# Designing a nanobody against the ribonuclease P protein

The target is the protein component of ribonuclease P from Bacillota: MEKKGRITKNSEYQQVFQHGKSVASRGLVLIMLKNNANGNRTGFITSKKIGNAVIRNRVKRLLRETYKMYAADLATGYDLVFVARRPAAGFDFKQAAAEMRRVLQRGGLFTV

The starting nanobody, numbered sequentially rather than by an antibody scheme: EVQLVESGGGLVQAGGSLRLSCVASGIGADLFFMAWYRQPPGNERDWVATIIDDKTYYADSVKGRFTVSRDNAKNTLYLQMNSLEPEDTATYYCWDLIKKIWGQGTLVTVSS

Backbone model:
Amino acid sequence: MEKKGRITKNSEYQQVFQHGKSVASRGLVLIMLKNNANGNRTGFITSKKIGNAVIRNRVKRLLRETYKMYAADLATGYDLVFVARRPAAGFDFKQAAAEMRRVLQRGGLFTV
Amino acid sequence: EVQLVESGGGLVQAGGSLRLSCVASGIGADLFFMAWYRQPPGNERDWVATIIDDKTYYADSVKGRFTVSRDNAKNTLYLQMNSLEPEDTATYYCWDLIKKIWGQGTLVTVSS
């Protein structure tokens, strides 16, 4: 499945790390950078602190699915990198959705 | 309150090596999401590298010459700098991206 709307190149991640602004919650960090395009692009980072590969893939899936819940309500033109913190290993869907909403709010991304 | 203290700077000839340290102290100190920046004399701070747990990212100007590592037992972040060039002359800072805290900096001077 093609990864439309995703940050895929290392150079794109580097730009976000170099120039982006960050906000955080208990389970997530969001780094965001204006990209001058018509849409948002997302990247999801999990580390070995989250757990084994099965756990890391589950967390990435939860973050992608919960991001989709809010995507239509967000300002566009941003590269958005989400970094899972250790508490995210234990998230169920409801917890992941709440944490996603919190970082998006703290980032000032909601238009409504 | 978390504090960051850099050390290991000094005068080195071109082609030489230095290892910088950034020691984190205080309640809640950790080194999960950290960066190195540098400020050349008379210029703005430039991004050097970012570390997220076990993942590292480098500016193109330092790739292959600089390595970030961490010793969690000592709460210390390292920047190993090899093949130093006069253009690497700067005050080097560590930055905690989550807590938004800078260290005080350590001066590196690379002579021809």

All structures and binding outcomes here are computed predictions, and none comes from an assay.

## Mutant 1

Changing the binder's aspartate 54 to glutamine, in CDR2, gives a mutant that underperforms the starting design in silico. Asp54 lies against the target's Lys48, whereas the mutant has no reliable pose. Losing a negative charge beside a lysine may be the cost. The starting sequence remains the working design.

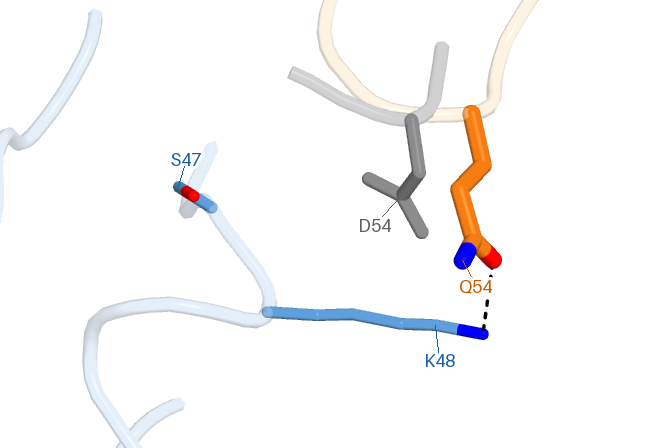
Aspartate 54 to glutamine near the target's Ser47 and Lys48, with the old side chain gray, the new one orange and target residues blue. In every panel, a dashed line is a polar contact in that particular model; the text goes by what most predictions agree on, which may be fewer bonds.

## Mutant 2

Phenylalanine 32 to leucine, in CDR1, underperforms in silico. The original ring rests against the target's Val83 and Arg85, and with leucine the binder's placement becomes uncertain. A smaller, branched side chain probably covers that surface less well, and Phe32 stays.

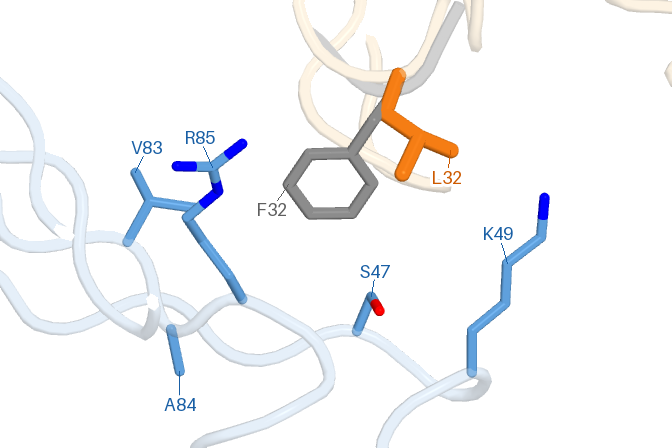
Phenylalanine 32 to leucine, with the target's Lys49, Val83 and Arg85.

## Mutant 3

With tyrosine 58 to asparagine in CDR2, the mutant underperforms in silico and is dropped. Tyr58 hydrogen bonds to the target's Gln14 through its backbone, which asparagine could also do, yet no dependable pose emerges. The contact does not explain the result, though the ring may support the binder's local structure.

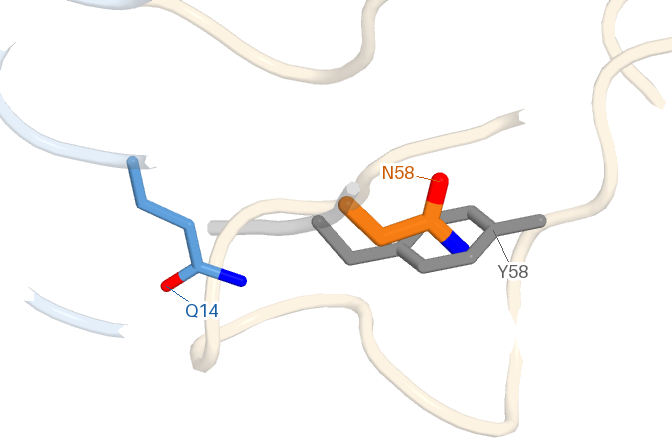
Tyrosine 58 to asparagine beside the target's Gln14.

## Mutant 4

Two CDR2 edits, threonine 50 to histidine and isoleucine 52 to tryptophan, together underperform by a wide margin in silico. Thr50 grazes the target's Phe17, while Ile52 sits against Phe17 and Val83. The mutant cannot be placed with confidence. Added rings may overcrowd this hydrophobic patch, but neither edit can be blamed alone, and neither is kept.

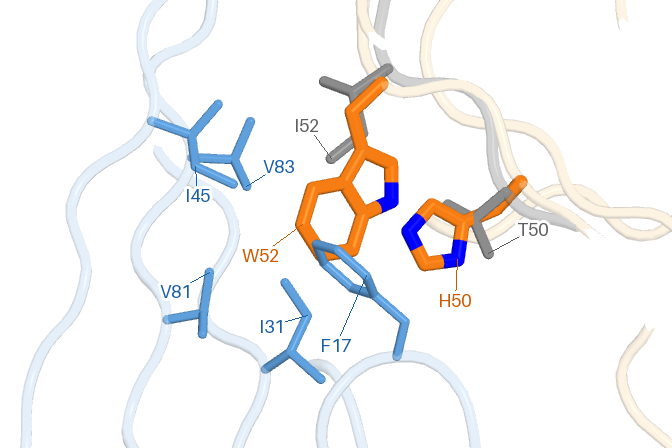
Threonine 50 to histidine and isoleucine 52 to tryptophan, laid onto the earlier design's pose near the target's Phe17, Ile45 and Val83.

## Mutant 5

Lysine 55 to leucine and tyrosine 58 to phenylalanine, both in CDR2, outperform the working design in silico. Lys55 touches the target's Ile45, whereas Leu55 settles against Ser47. Phe58 keeps the backbone hydrogen bond to Gln14, which needs no ring hydroxyl.

Elsewhere, the binder's Asp30 and Asp53 gain salt bridges to the target's Arg85 and Lys49, respectively, while its Phe33 leaves Val83 and its Asp54 leaves Lys48. Removing a positive charge near a basic surface plausibly helps, although the edits are not tested separately. Both enter the working design.

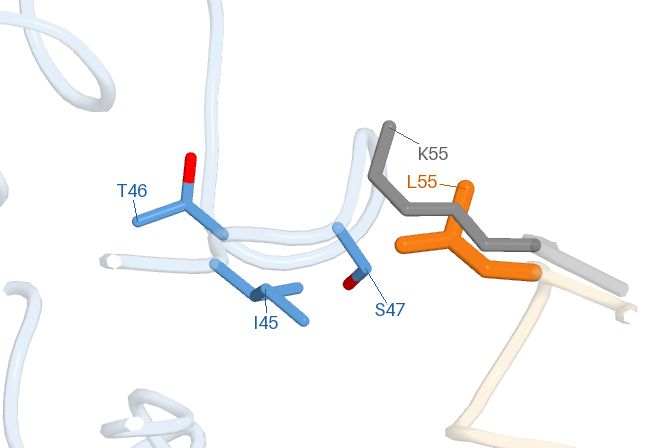
Lysine 55 to leucine, with the target's Ile45, Thr46 and Ser47.

## Mutant 6

Phenylalanine 33 to tryptophan in CDR1, paired with alanine 59 to tyrosine in CDR2, greatly underperforms in silico. Phe33 lies on the target's Val29 and Ile31, both in strands, while Ala59 has no lasting target contact. No trustworthy pose is found. Tryptophan may be too large for this site, but Tyr59 could also be responsible. Both edits are discarded.

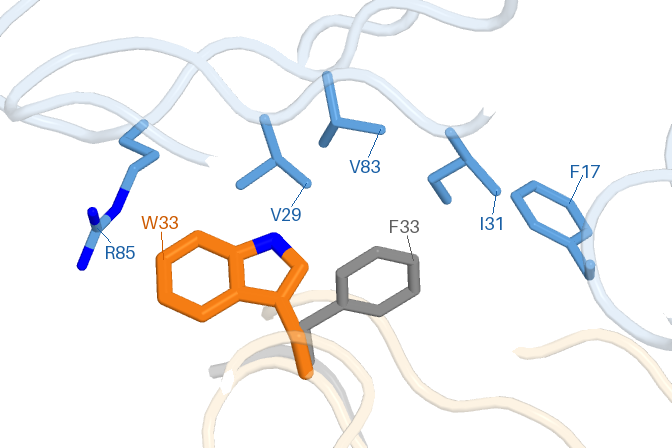
Phenylalanine 33 to tryptophan among the target's Val29, Ile31 and Val83.

## Mutant 7

Phenylalanine 33 to tryptophan returns, now with aspartate 54 to leucine, and the pair falls far short, underperforming in silico. Phe33's contacts with the target's Val29 and Ile31, and Asp54's with Lys49, give way to an unresolved pose. Suspicion of tryptophan grows, but this mutant also removes an acid beside a lysine. The working design is unchanged.

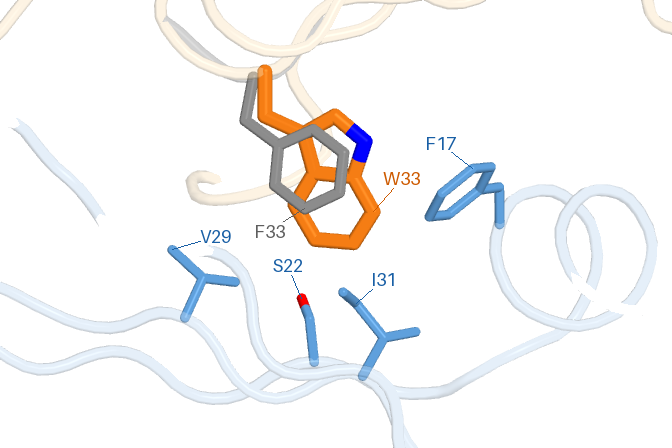
Phenylalanine 33 to tryptophan, with the target's Phe17, Ser22, Val29 and Ile31.

## Mutant 8

Tyrosine 57 to arginine, in CDR2, underperforms heavily in silico. Tyr57 meets Phe17 on a target helix, and the mutant has no well-defined placement. Arginine trades an aromatic partner for a flexible cation, probably a poor match for a hydrophobic patch on a basic protein. Tyr57 stays.

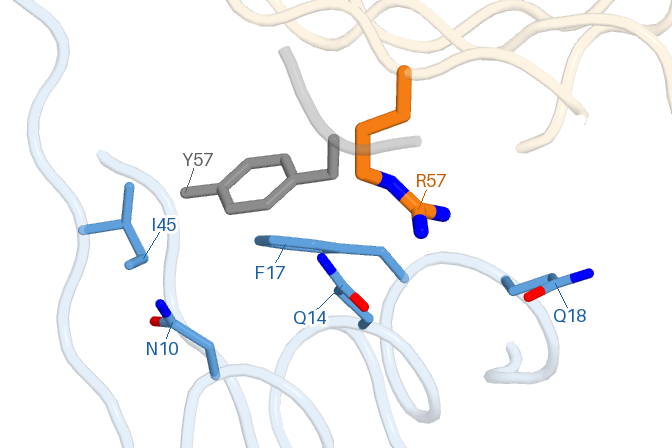
Tyrosine 57 to arginine near the target's Gln14, Phe17, Gln18 and Ile45.

## Mutant 9

In CDR3, isoleucine 98 to glutamate underperforms by a large margin in silico and is set aside. Ile98 leans on the target's Val29, while the glutamate version yields no convincing pose. Even on a basic target, a carboxylate is likely to be costly where the immediate neighbor is nonpolar.

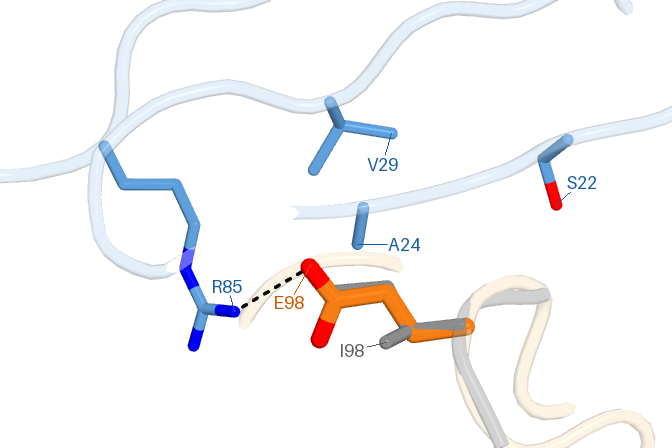
Isoleucine 98 to glutamate, with the target's Ala24, Val29 and Arg85.

## Mutant 10

Phenylalanine 33 to tyrosine outperforms the working design in silico. The ring exchanges the target's Val29 and Ile31 for Val83 and Arg85. Its hydroxyl may suit this boundary between nonpolar and charged surface, though no hydrogen bond from it is seen.

The wider interface adjusts too. The binder's Trp47 gains contact with the target's Phe17, its Asp54 regains Lys48, and its Asp60 hydrogen bonds to Gln14. Meanwhile the binder's Phe32 leaves Val83 and Arg85, and Asp30 loses its salt bridge. Tyr33 is carried forward.

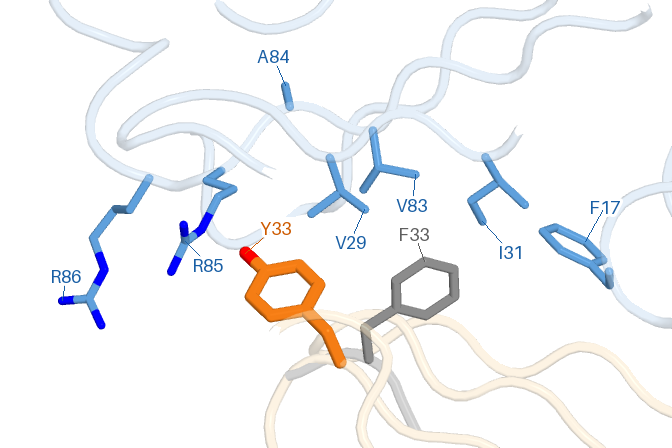
Phenylalanine 33 to tyrosine among the target's Val29, Ile31, Val83 and Arg85.

## Mutant 11

Tried on the updated working design, tyrosine 57 to arginine again underperforms sharply in silico. Tyr57 still lies against the target's Phe17, and replacing it again leaves the pose in doubt. The preference for the ring therefore holds in both backgrounds, and Tyr57 is retained.

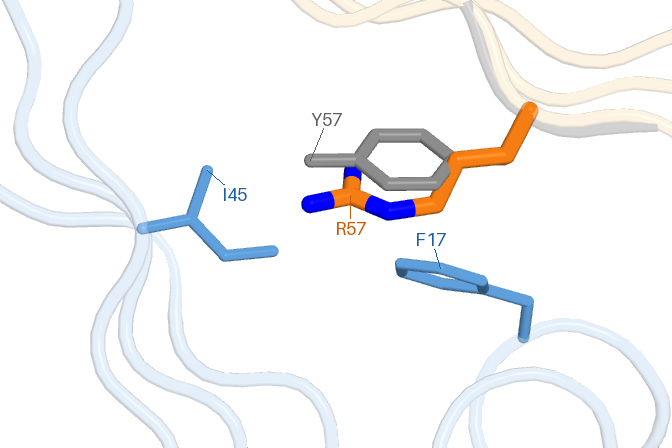
Tyrosine 57 to arginine, laid onto the earlier design's pose beside the target's Phe17 and Ile45.

## Mutant 12

Leucine 55 to phenylalanine with phenylalanine 58 to arginine markedly underperforms in silico. Leu55 touches the target's Ser47 and the Phe58 backbone bonds to Gln14, but the mutant has no credible pose. Extra bulk at 55 could be responsible, as could losing the ring at 58, which would fit the asparagine result. Neither edit is kept.

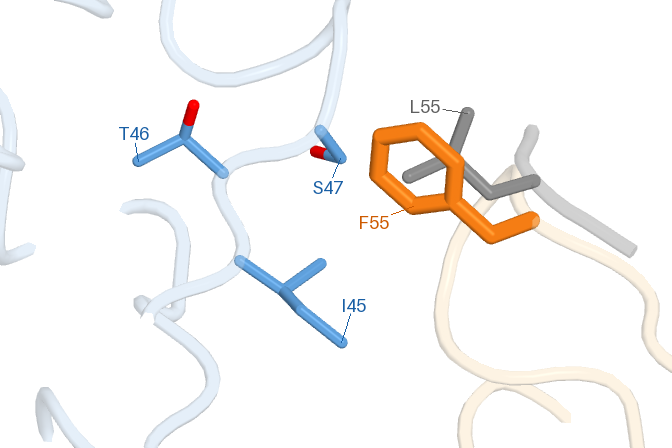
Leucine 55 to phenylalanine, with the target's Ile45, Thr46 and Ser47.

## Mutant 13

Two CDR3 edits, lysine 99 to arginine and lysine 100 to histidine, outperform the working design in silico. Position 99 has no persistent target contact before or after. Lys100 hydrogen bonds to the backbone of the target's Ser22, and His100 keeps that bond while also reaching the serine's side chain. This bond and the reduced positive charge may help, but the histidine is not tested alone. The working design takes both edits.

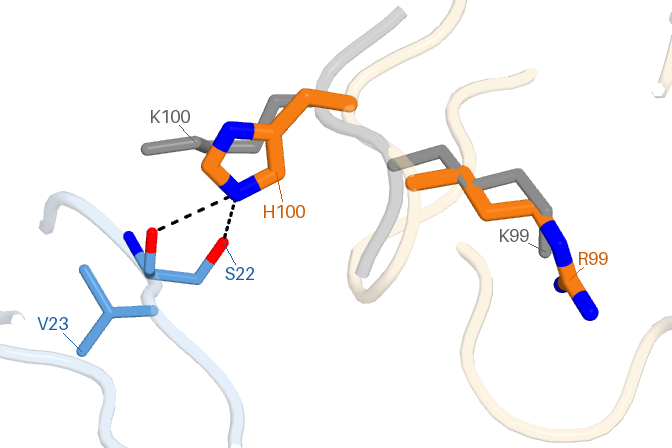
Lysine 99 to arginine and lysine 100 to histidine, with the target's Ser22 and Val23.

## Mutant 14

Phenylalanine 32 to asparagine with aspartate 53 to asparagine performs about level with the working design in silico. Phe32 no longer has a steady target contact, and Asn32 only brushes the target's Lys49. Like Asp53, Asn53 hydrogen bonds to Ser47 and touches Lys49, though it lies less closely against the serine. The binder's Tyr37 gains a hydrogen bond to the backbone of the target's Phe17.

Unlike in mutant 2, the ring at 32 seems dispensable, perhaps because it has already left its partners. The edits are not adopted.

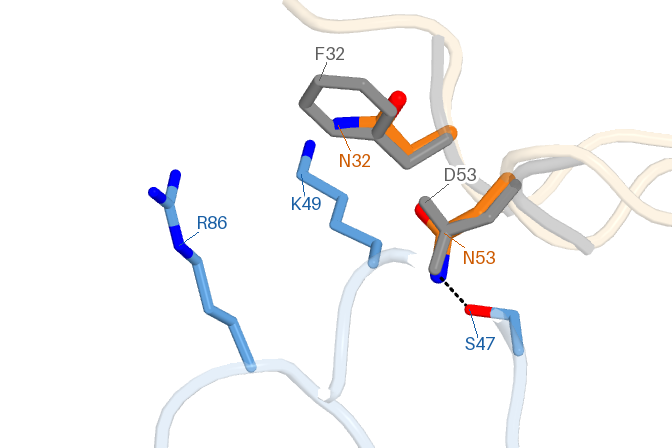
Phenylalanine 32 to asparagine and aspartate 53 to asparagine near the target's Ser47, Lys49 and Arg86.

## Mutant 15

Isoleucine 52 to leucine outperforms the working design by a wide margin in silico. Both residues contact the target's Phe17, Ile45 and Val83, so the partners alone do not explain the gain. Moving the branch one carbon outward may improve the fit without adding bulk.

Around it, the binder's Tyr33 shifts from the target's Val83 to Val29, and its Tyr37 hydrogen bonds to the backbone of Gln18. The binder's Asp53 trades its bond to Ser47 for a salt bridge with Arg86, and Asp54 stops leaning on Lys48. Leu52 joins the working design.

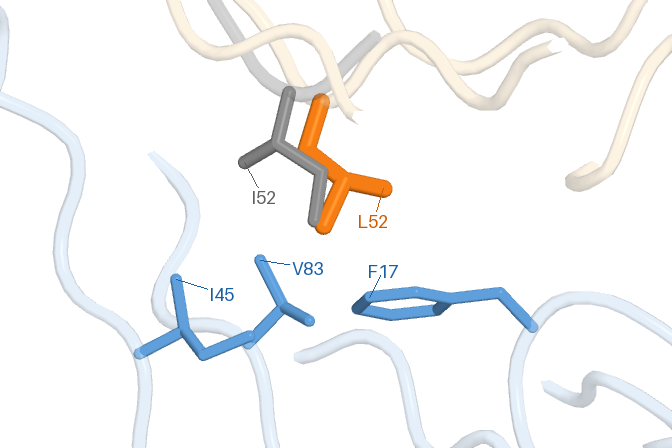
Isoleucine 52 to leucine against the target's Phe17, Ile45 and Val83.

## Mutant 16

Aspartate 54 to threonine with tyrosine 57 to arginine strongly underperforms in silico and is not kept. Asp54 now hydrogen bonds to the target's Ser47 and the backbone of Lys48, and touches Lys49. Thr54 retains only the Lys49 contact. The binder's Asp53 picks up a bond to Ser47, its Leu55 moves from Ser47 to Ile45, and its Tyr37 loses Gln18.

Arg57 still reaches the target's Phe17, so contact alone is apparently not enough. Given arginine's earlier results, the loss cannot be assigned to threonine.

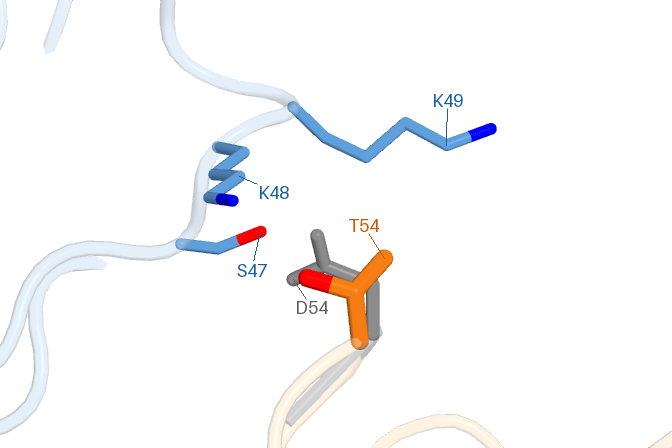
Aspartate 54 to threonine, with the target's Ser47, Lys48 and Lys49.

## Mutant 17

Trimming isoleucine 98 to alanine underperforms in silico. Ile98 now rests on the target's Ala24, whereas alanine merely skims Ala24, Val29 and Arg85. The binder's Phe32 gains contact with Arg86, and its His100 lies against Ser22 but loses the bond to that side chain. The binder's Tyr37 and Asp60 also lose their bonds to Gln18 and Gln14. Together with the glutamate result, this suggests a need for nonpolar bulk, and Ile98 stays.

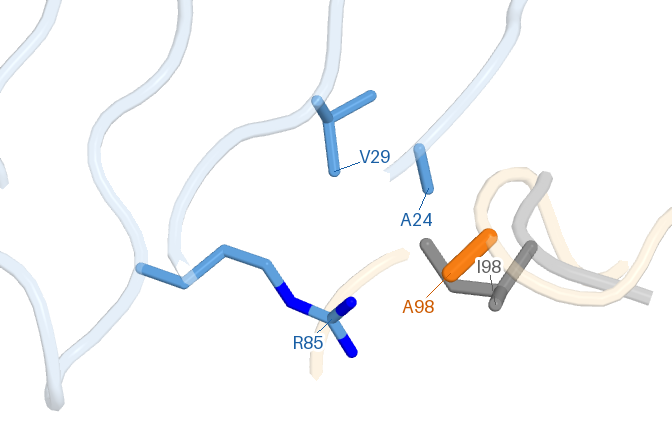
Isoleucine 98 to alanine near the target's Ala24, Val29 and Arg85.

## Mutant 18

With aspartate 54 to phenylalanine, the mutant underperforms in silico. The ring touches the target's Lys49 but cannot reproduce the hydrogen bonds to Ser47 and the Lys48 backbone. The binder's neighboring Asp53 also loses contact with Lys49. This single edit suggests that bulk is no substitute for polar bonding here, and Asp54 remains.

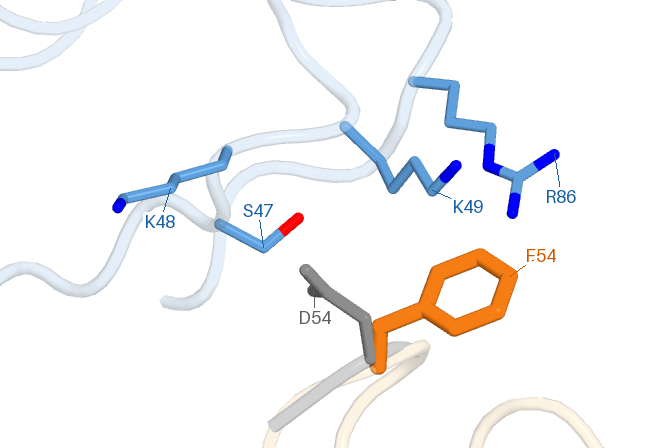
Aspartate 54 to phenylalanine, with the target's Ser47, Lys48, Lys49 and Arg86.

## Mutant 19

Tyrosine 33 to glutamine with aspartate 54 to glutamate underperforms in silico. Gln33 only grazes the target's Val29 and Arg85, which the ring covers. Glu54 keeps the bond to the Lys48 backbone and lies against Ser47 and Lys48, but loses the Ser47 hydrogen bond and the Lys49 contact.

The binder's Asp53 gains a bond to Ser47, while its Tyr37, Asp60 and Leu97 lose interactions with Gln18, Gln14 and Ser22, respectively. Either the missing ring or the longer acid could be responsible, and neither edit is adopted.

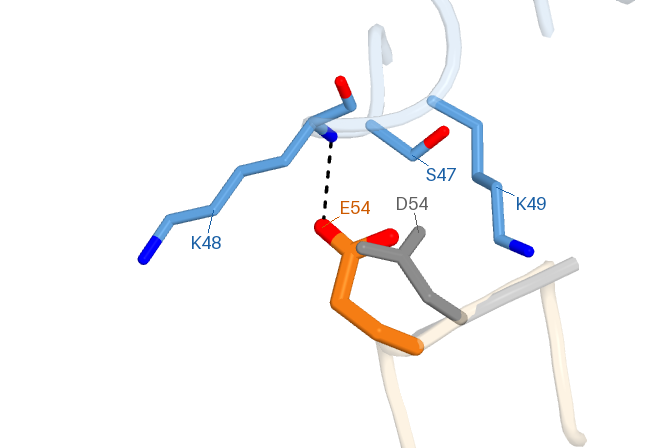
Aspartate 54 to glutamate beside the target's Ser47, Lys48 and Lys49.

## The final design

The best design overall is mutant 15, which far outperforms the start in silico and has a confidently predicted interface. It carries phenylalanine 33 to tyrosine, isoleucine 52 to leucine, lysine 55 to leucine, tyrosine 58 to phenylalanine, lysine 99 to arginine and lysine 100 to histidine.

Its sequence is: EVQLVESGGGLVQAGGSLRLSCVASGIGADLFYMAWYRQPPGNERDWVATILDDLTYFADSVKGRFTVSRDNAKNTLYLQMNSLEPEDTATYYCWDLIRHIWGQGTLVTVSS

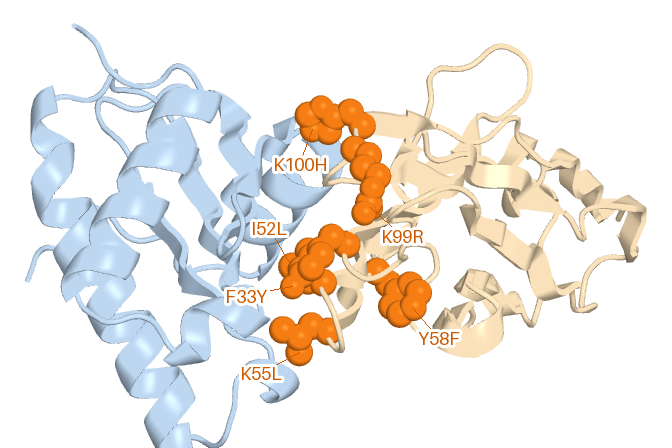
The whole final complex, with the target pale blue, the binder pale orange and side chains that differ from the start as orange spheres.

## What this target wants from a binder

The predictions favor a close hydrophobic fit around the target's Phe17, Ile45 and Val83. Leucine at binder position 52 contacts this whole patch, while the binder's Trp47, Thr50 and Tyr57 surround Phe17. Nearby, they favor tyrosine at 33 against the target's Val29 and Arg85, and a substantial nonpolar residue at 98 against Ala24.

At the target's Ser47, Lys48 and Lys49, the preferred binder residue is a short acid, Asp54, flanked by Leu55 and by Asp53, which pairs with the target's Arg86. Along the edges, the binder's His100 and Leu97 backbone bond to Ser22, its Asp60 and Phe58 backbone to Gln14, and its Tyr37 to the Gln18 backbone. An aromatic ring at 58 appears preferable.

The predictions argue against arginine at 57, glutamate or alanine at 98, and glutamine or phenylalanine at 54. Tryptophan at 33 or 52 also looks unfavorable, though it is tried only alongside other edits. Added positive charge calls for caution near this basic surface, where the binder's Arg70 already sits close to the target's Arg86.